# Editing a minibinder against a bacterial adenylyltransferase

An arginine stood out on the surface of the target, a bacterial adenylyltransferase. It met the starting design, a helical minibinder of 79 residues, in two ways: by pairing with a glutamate on the binder's first helix and by hydrogen bonding to the backbone of its third. Nothing was assayed, and all structures and effects on binding were a model's predictions.

Target sequence: MALAGPEAQELIPKIPDEDIKKAIFDSLPTLINSVIGDERNSILTLARMHFTVVTGKITSKNKAADWLLPKIPVQFKGLLQMAKCAYLGECDDNWVGKDEEITEFFHYLIQLIEQNNT

Starting binder: NSAEEEIEELLKLLNELLKVEEKEESEEDEEEKNRLFRELVRRIRRSFGSTKAREFIQAFIKYGQDSVEELEEFFKSLQ

Modelled complex:
């Protein structure tokens, strides 16, 4: 009954798990090195990583994509939309001729992930 | 044998997490997914160390519900 004073603000967990953060940051070089040839999966995995770094929570690939879409520059939205659409089986994806754009998008998202670590 | 029992319990938790992840999402489903995920991470860290916990996190974020076999293989590798 004397539990009224201490904070129920002791959220569980109160901060992102350090092992979660380290797991994500340690996997980024491998992910960028494999993006060409596995574009749909790599883009959606990075969206999940960004969601988790920012929120401390996990979510599905399609929800992470929906969460990320309004937060990125317009020149990258088409890539993320195509990855999501193909993942859901709603379209076919075609990545031919887009290597530079995909690489730029990846570096953009990695930079955002690294900024959130500070 | 005790490690084998823990691995079986972890696999049960994983299967429950993946079941919740399949569902269309209420806020309750999202909270349950995150509770199960955090519990898996915590138990793996306690029983097998932080390095194995980080390996699970990497595998789960990469594969999730898309390749249950890859996640199950992680747990078999713990022995």
């Amino acid at each position: 009954m004397a539990l009224a004073g201490p904070e129920a603000q002791e959220l569980i967990p109160k901060i992102p798990d350090e092992d979660i953060k380290k797991a994500i940051f340690d996997s980024l070089p491998t992910l960028i090195n494999s993006v060409i040839g596995d574009e749909r999966n790599s883009i959606l995995t990075l969206a999940r990583m960004h969601f988790t770094v920012v929120t401390g929570k996990i979510t599905s690939k399609n929800k992470a994509a929906d969460w990320l879409l309004p937060k990125i520059p317009v020149q990258f939205k088409g890539l993320l939309q195509m990855a999501k659409c193909a993942y859901l089986g709603e379209c076919d994806d075609n990545w031919v001729g887009k290597d530079e754009e995909i690489t730029e998008f990846f570096h953009y998202l990695i930079q955002l992930i690294e900024q959130n670590n500070t | 044998n005790s490690a084998e029992e823990e691995i079986e319990e972890l696999l049960k938790l994983l299967n429950e997490l993946l079941k919740v992840e399949e569902k269309e999402e209420s806020e309750e489903d999202e909270e349950e997914k995150n509770r199960l995920f955090r519990e898996l991470v915590r138990r793996i860290r306690r029983s097998f160390g932080s390095t194995k916990a980080r390996e699970f996190i990497q595998a789960f974020i990469k594969y999730g519900q898309d390749s249950v076999e890859e996640l199950e293989e992680f747990f078999k590798s713990l022995q």

A script chose each round's edits and applied them to the reference, the best design so far. Edits were carried forward only when the variant improved on it.

## Round 1: R to L at position 54, I to A at position 61

The predicted consequence for complex formation was a large loss. On helix 3, leucine 54 still lay against target D19, K22 and A23 but could not form arginine's salt bridge to D19. Alanine 61 kept the backbone hydrogen bond to the target's prominent arginine, R48, and touched M49, but fell short of target I24. The binder shifted, and its E21 lost the salt bridge to R48. Either edit could have been responsible.

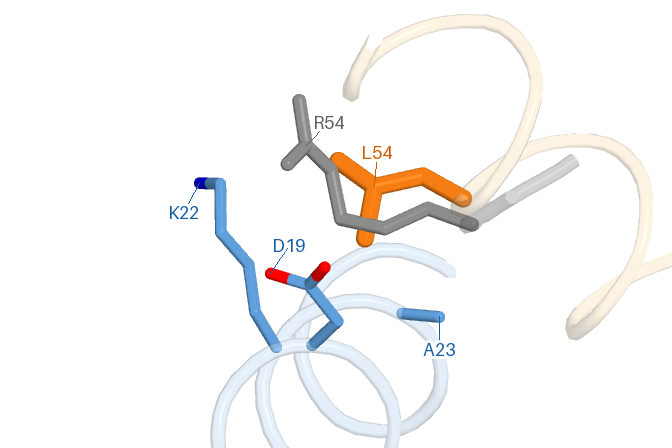
R to L at position 54, with the old side chain in gray, the new in orange, and target D19, K22 and A23 in blue. Throughout, dashed lines are the polar contacts of just the one model drawn; a bond that most other predictions lack is treated as absent in the text.

## Round 2: S to P at position 2, I to L at position 61

This variant was predicted to bind about as well as the reference and was not kept. Position 2 had no lasting contact with the target. Leucine 61, like isoleucine, rested against target I24 and M49, suggesting that this hydrophobic patch accepted either shape.

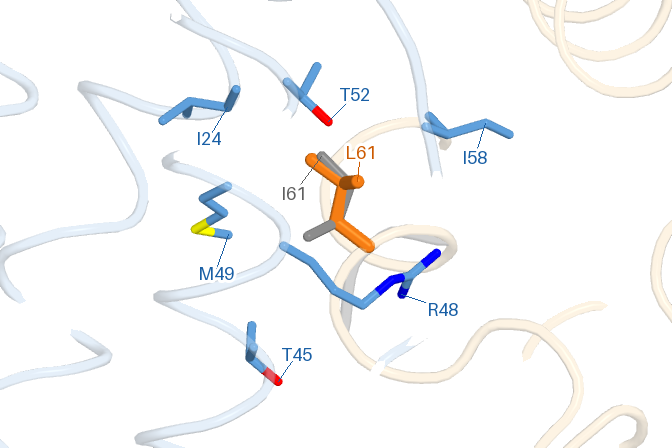
I to L at position 61, beside target I24, R48 and M49.

## Round 3: S to L at position 50, Q to R at position 65

Binding was expected to decrease. On helix 3, leucine 50 replaced a hydrogen bond to target D19 with simple contact, a poor match for a carboxylate. Loop residue 65 lost its faint touch on target Y87, and binder R45 lost its salt bridge to target D17. The cost may have arisen around these two aspartates.

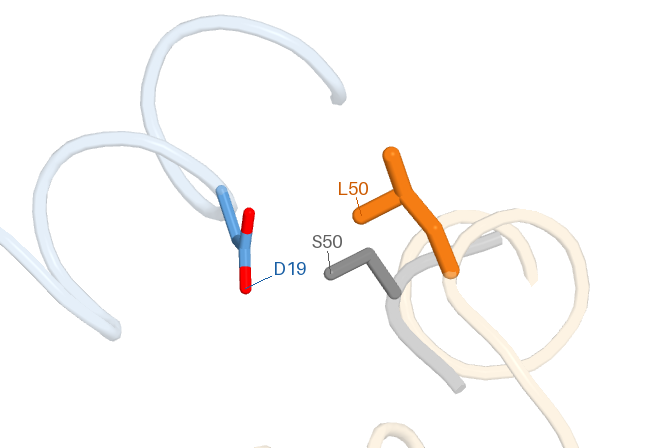
S to L at position 50, beside target D19.

## Round 4: E to D at position 21, R to D at position 54, I to R at position 61

Predicted affinity fell steeply. The model could not place the binder reliably, so the new contacts were unknown. Plausibly, the shorter acid at 21 struggled to reach target R48, aspartate 54 repelled target D19, and arginine 61 brought charge to a hydrophobic patch.

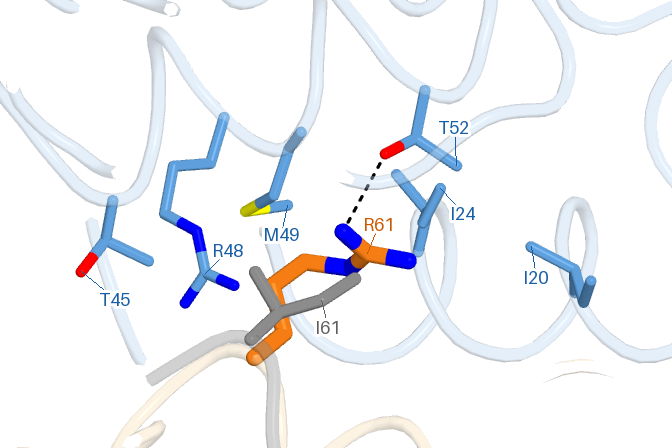
I to R at position 61, shown with target I24, R48 and M49.

## Round 5: R to E at position 45, R to L at position 54

The variant came out behind the reference in the predictions. R45, on the binder's helix 2, had paired with target D17 and D19, whereas glutamate put a negative charge beside D19. Leucine 54 again gave up its own bridge to D19. Together the edits exchanged attraction for repulsion, the likely source of the loss.

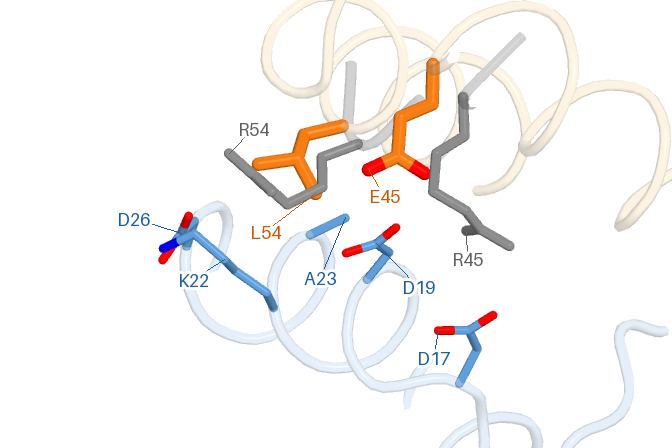
R to E at position 45 and R to L at position 54, near target D17, D19, K22 and A23.

## Round 6: S to K at position 50, F to L at position 60, I to F at position 61

The computed effect of these helix 3 edits was a loss. Lysine 50, despite its complementary charge, only grazed target D19. Leucine 60 drew back from target I58 and lost the backbone hydrogen bond to R48. Phenylalanine 61 spread across target I24, R48, M49 and T52, but the broader contact either failed to compensate or crowded the site.

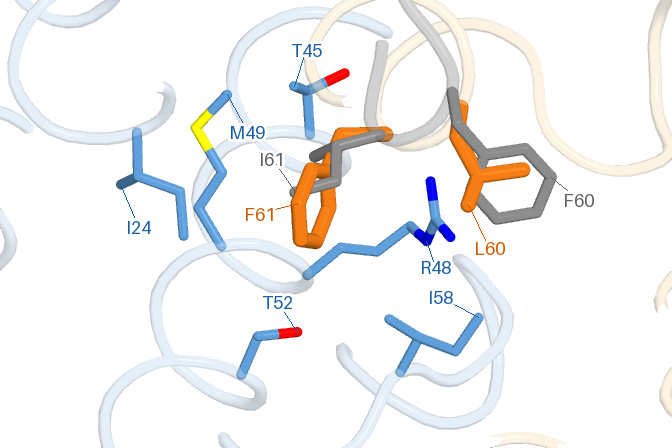
F to L at position 60 and I to F at position 61, among target I24, R48, M49, T52 and I58.

## Round 7: I to E at position 57, F to M at position 60

This variant was predicted to bind less well. On helix 3, glutamate 57 occupied isoleucine's place against target D19, I20 and A23, setting an acid beside both another acid and nonpolar side chains. Methionine 60 preserved phenylalanine's contacts, which made position 57 the likelier cause, though it was not changed alone.

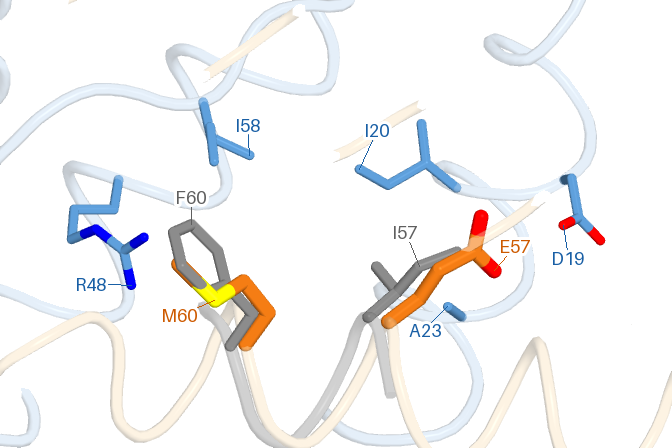
I to E at position 57 and F to M at position 60, with target D19, I20, A23, R48 and I58.

## Round 8: R to W at position 54, I to V at position 57, K to E at position 62

With these helix 3 edits, binding was expected to weaken. Tryptophan 54 covered the same residues as arginine without the salt bridge to target D19, and the smaller valine 57 no longer reached D19. Glutamate 62 gained hydrogen bonds to target N41 and K61 but approached the like charge of target D38. Each edit thus carried a possible cost.

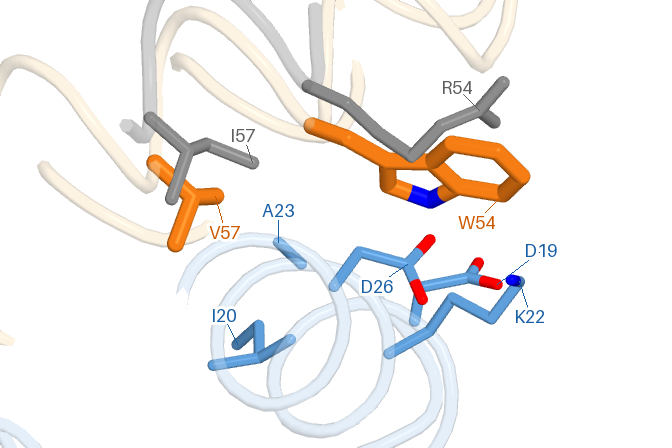
R to W at position 54 and I to V at position 57, against target D19, I20, K22 and A23.

## Round 9: E to Q at position 25, N to V at position 34, I to A at position 57

Modelled affinity dropped sharply. Glutamine 25, in a loop, gained a hydrogen bond to target K63. On helix 2, however, valine 34 could not reproduce asparagine's hydrogen bond to the backbone of target I58. Alanine 57 lost target D19 and I20 and only brushed A23. The missing bond and missing bulk probably outweighed the new loop contact.

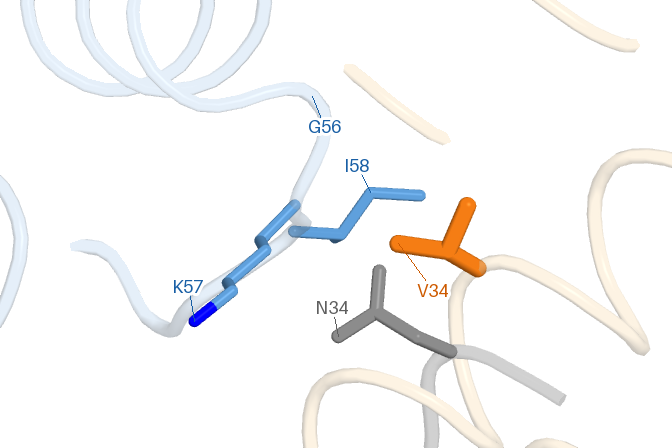
N to V at position 34, beside target G56, K57 and I58.

## Round 10: S to T at position 26, K to M at position 33, I to L at position 61

The predictions put this variant ahead, and it became the reference. On helix 2, lysine 33 had only skimmed a target loop, whereas methionine settled against that loop's I58 and T59. Leucine 61 kept the earlier contacts and also leaned on target R48, while threonine 26 lightly touched target K63.

An uncharged, flexible side chain plausibly suited the surface around I58, and leucine 61 had brought no gain in round 2. Methionine 33 was therefore a reasonable explanation, although no variant isolated it.

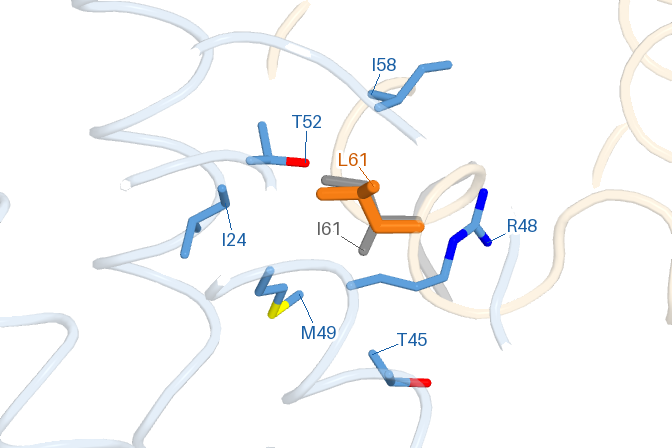
I to L at position 61, facing target I24, R48 and M49.

## Round 11: E to L at position 21, R to K at position 54, Q to K at position 58

For complex formation, the predicted result was a loss. Leucine 21 traded the salt bridge with target R48 for contact with target S60. Lysine 54 retained a positive charge but not the bridge to target D19, hinting that arginine's reach and geometry mattered. Lysine 58, also on helix 3, lost both the hydrogen bond to the backbone of target A23 and contact with target S27.

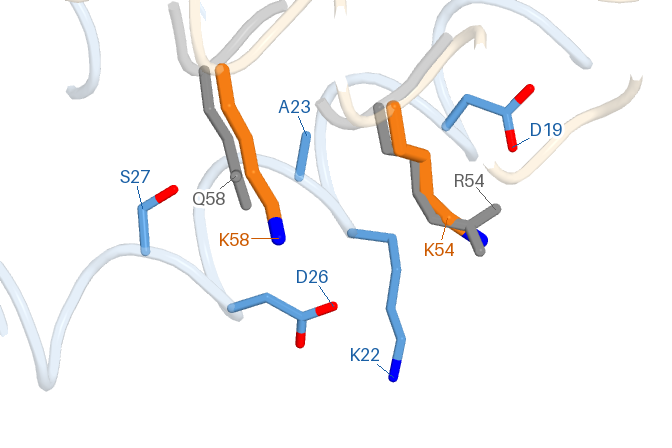
R to K at position 54 and Q to K at position 58, along target D19, K22, A23 and S27.

## Round 12: N to S at position 1, E to L at position 24

This variant was predicted to bind better, and both edits passed into the new reference. Position 1 had no persistent target contact. In the loop after helix 1, glutamate 24 had hydrogen bonded to target T59, S60 and K63, whereas leucine simply lay against S60 and K63. If the gain arose here, those bonds may not have repaid the cost of stripping water from a carboxylate.

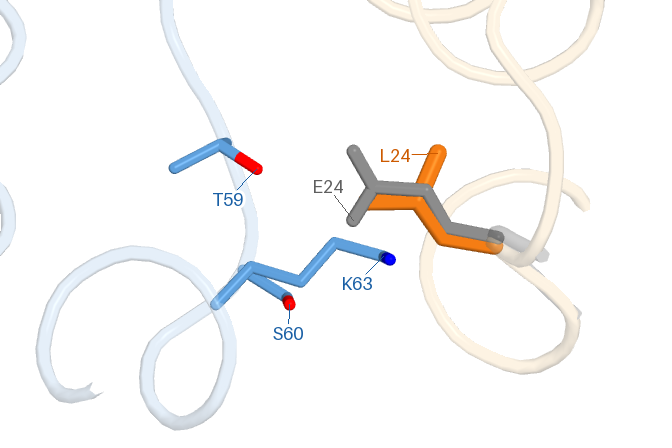
E to L at position 24, beside target T59, S60 and K63.

## Round 13: L to I at position 24, E to D at position 30, R to H at position 45

Binding was expected to decline from the new reference. Isoleucine 24, branched nearer the backbone, lost contact with target S60. Histidine 45 reduced the salt bridge with target D19 to a hydrogen bond. On helix 2, aspartate 30 replaced a marginally engaged glutamate and paired with target K63, apparently too little to offset the other changes.

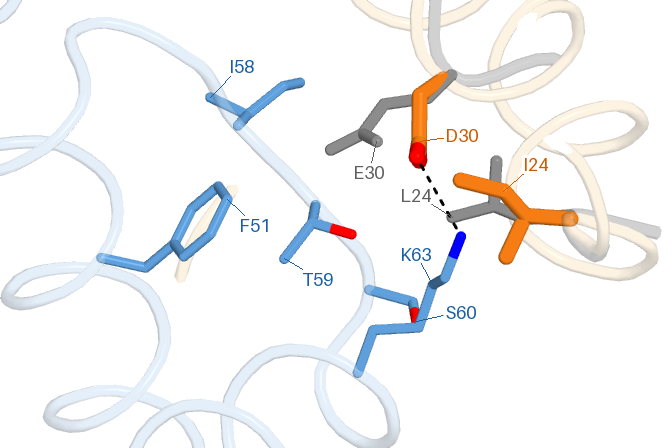
L to I at position 24 and E to D at position 30, near target T59, S60 and K63.

## Round 14: T to E at position 51, E to D at position 73

Predicted affinity was essentially preserved, and the reference stood. Neither position, on helices 3 and 4 respectively, engaged the target before or after. A salt bridge that the reference made between binder R38 and target D17 disappeared without evident cost.

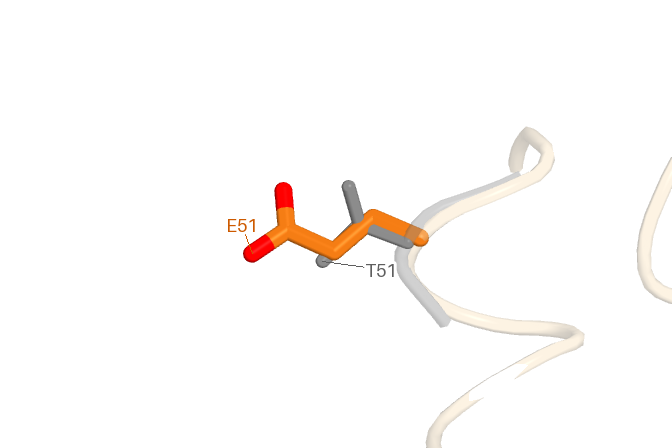
T to E at position 51, with no target residue near enough to draw.

## Round 15: E to N at position 30, N to F at position 34

The model placed this variant behind the reference. Asparagine 30 gained a hydrogen bond to target T59. Phenylalanine 34 covered target G56, K57 and I58 but lost the bond to the I58 backbone, while binder R38 released target G56 and D17. As in round 9, this loop's backbone seemed to prefer a polar partner.

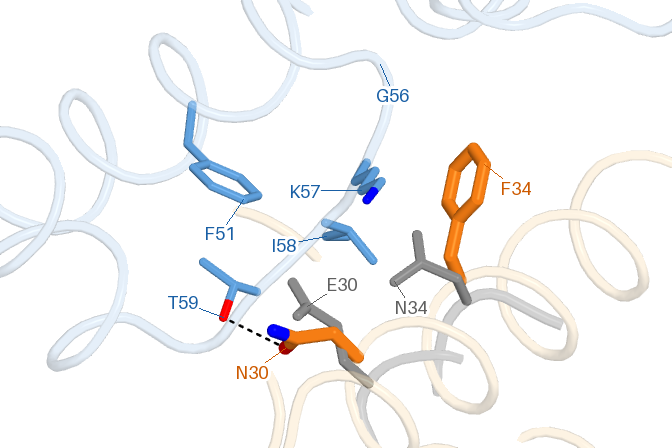
E to N at position 30 and N to F at position 34, along target G56, K57, I58 and T59.

## Round 16: I to T at position 44, A to I at position 59, E to D at position 73

The edits made no appreciable difference to predicted complex formation and were not kept. The positions lay on helices 2, 3 and 4, and neither the old nor the new side chains held any sustained contact with the target.

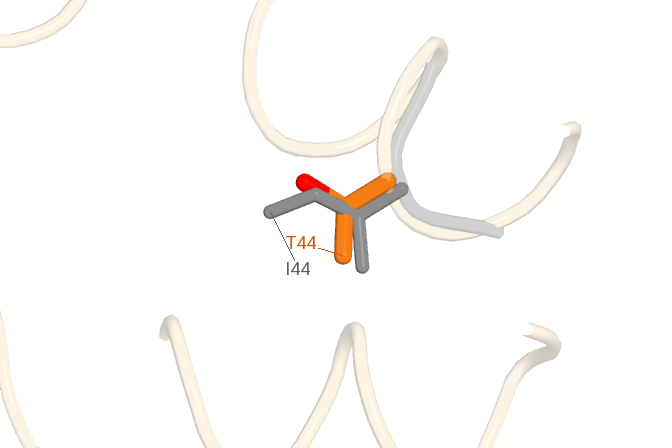
I to T at position 44, with no target residue close enough to show.

## Round 17: E to Q at position 21, F to W at position 60, G to L at position 64

This variant was predicted to bind far worse. Neutral glutamine 21 lost the salt bridge to target R48, while tryptophan 60 kept phenylalanine's contacts. Leucine replaced a loop glycine that had just reached R48 and pressed against target N41 and K61, and binder D66 lost its bridge to K61. Broken ion pairs, added bulk and a less pliable loop could all have contributed.

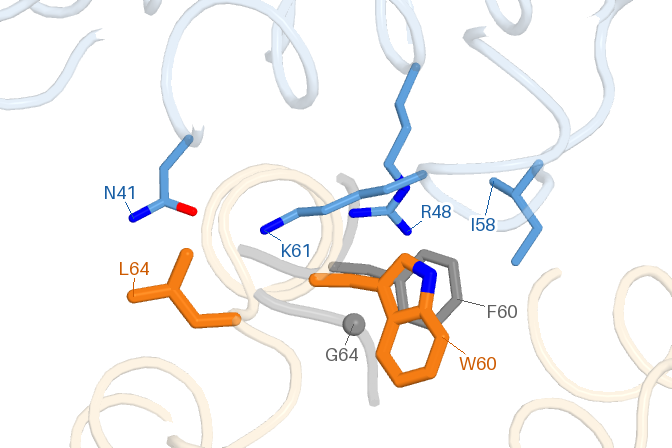
F to W at position 60 and G to L at position 64, among target N41, R48, I58 and K61.

## The resulting design

The best design was that of round 12, predicted to bind better than the start. It carried N to S at position 1, E to L at position 24, S to T at position 26, K to M at position 33 and I to L at position 61.

Final binder: SSAEEEIEELLKLLNELLKVEEKLETEEDEEEMNRLFRELVRRIRRSFGSTKAREFIQAFLKYGQDSVEELEEFFKSLQ

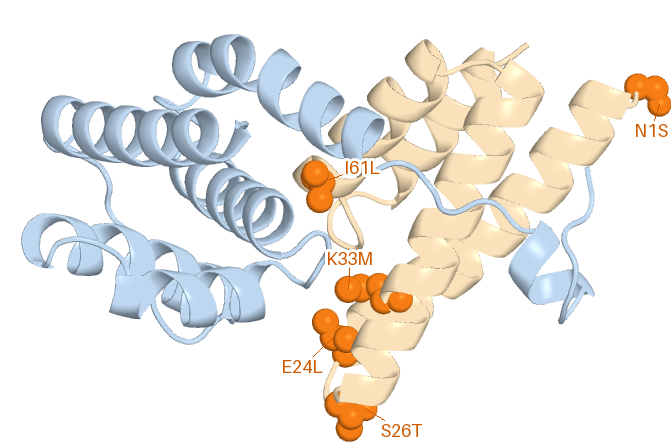
The final complex, with the target in pale blue, the binder in pale orange, and side chains that differ from the start as orange spheres.

## What the target wanted from a binder

Because edits always came in groups, preferences at single positions remained inferences. The predictions favored a hydrophobic face on helix 3: isoleucine 57 against target I20 and A23, phenylalanine 60 against target I58, and leucine or isoleucine 61 against target I24 and M49. The improved designs extended nonpolar contact to the target's stretch from I58 to K63 through methionine 33 and leucine 24.

Around this core, they favored matched polar partners: arginines 45 and 54 for target D19, glutamate 21 for target R48, aspartate 66 for target K61, and the amides of asparagine 34 and glutamine 58 for the target's backbone.

They disfavored designs that placed acids near target D19, replaced arginine 54 even with lysine, shrank position 57 or 61 to alanine, or made position 34 hydrophobic. Edits confined to positions outside the interface left predicted binding about where it was.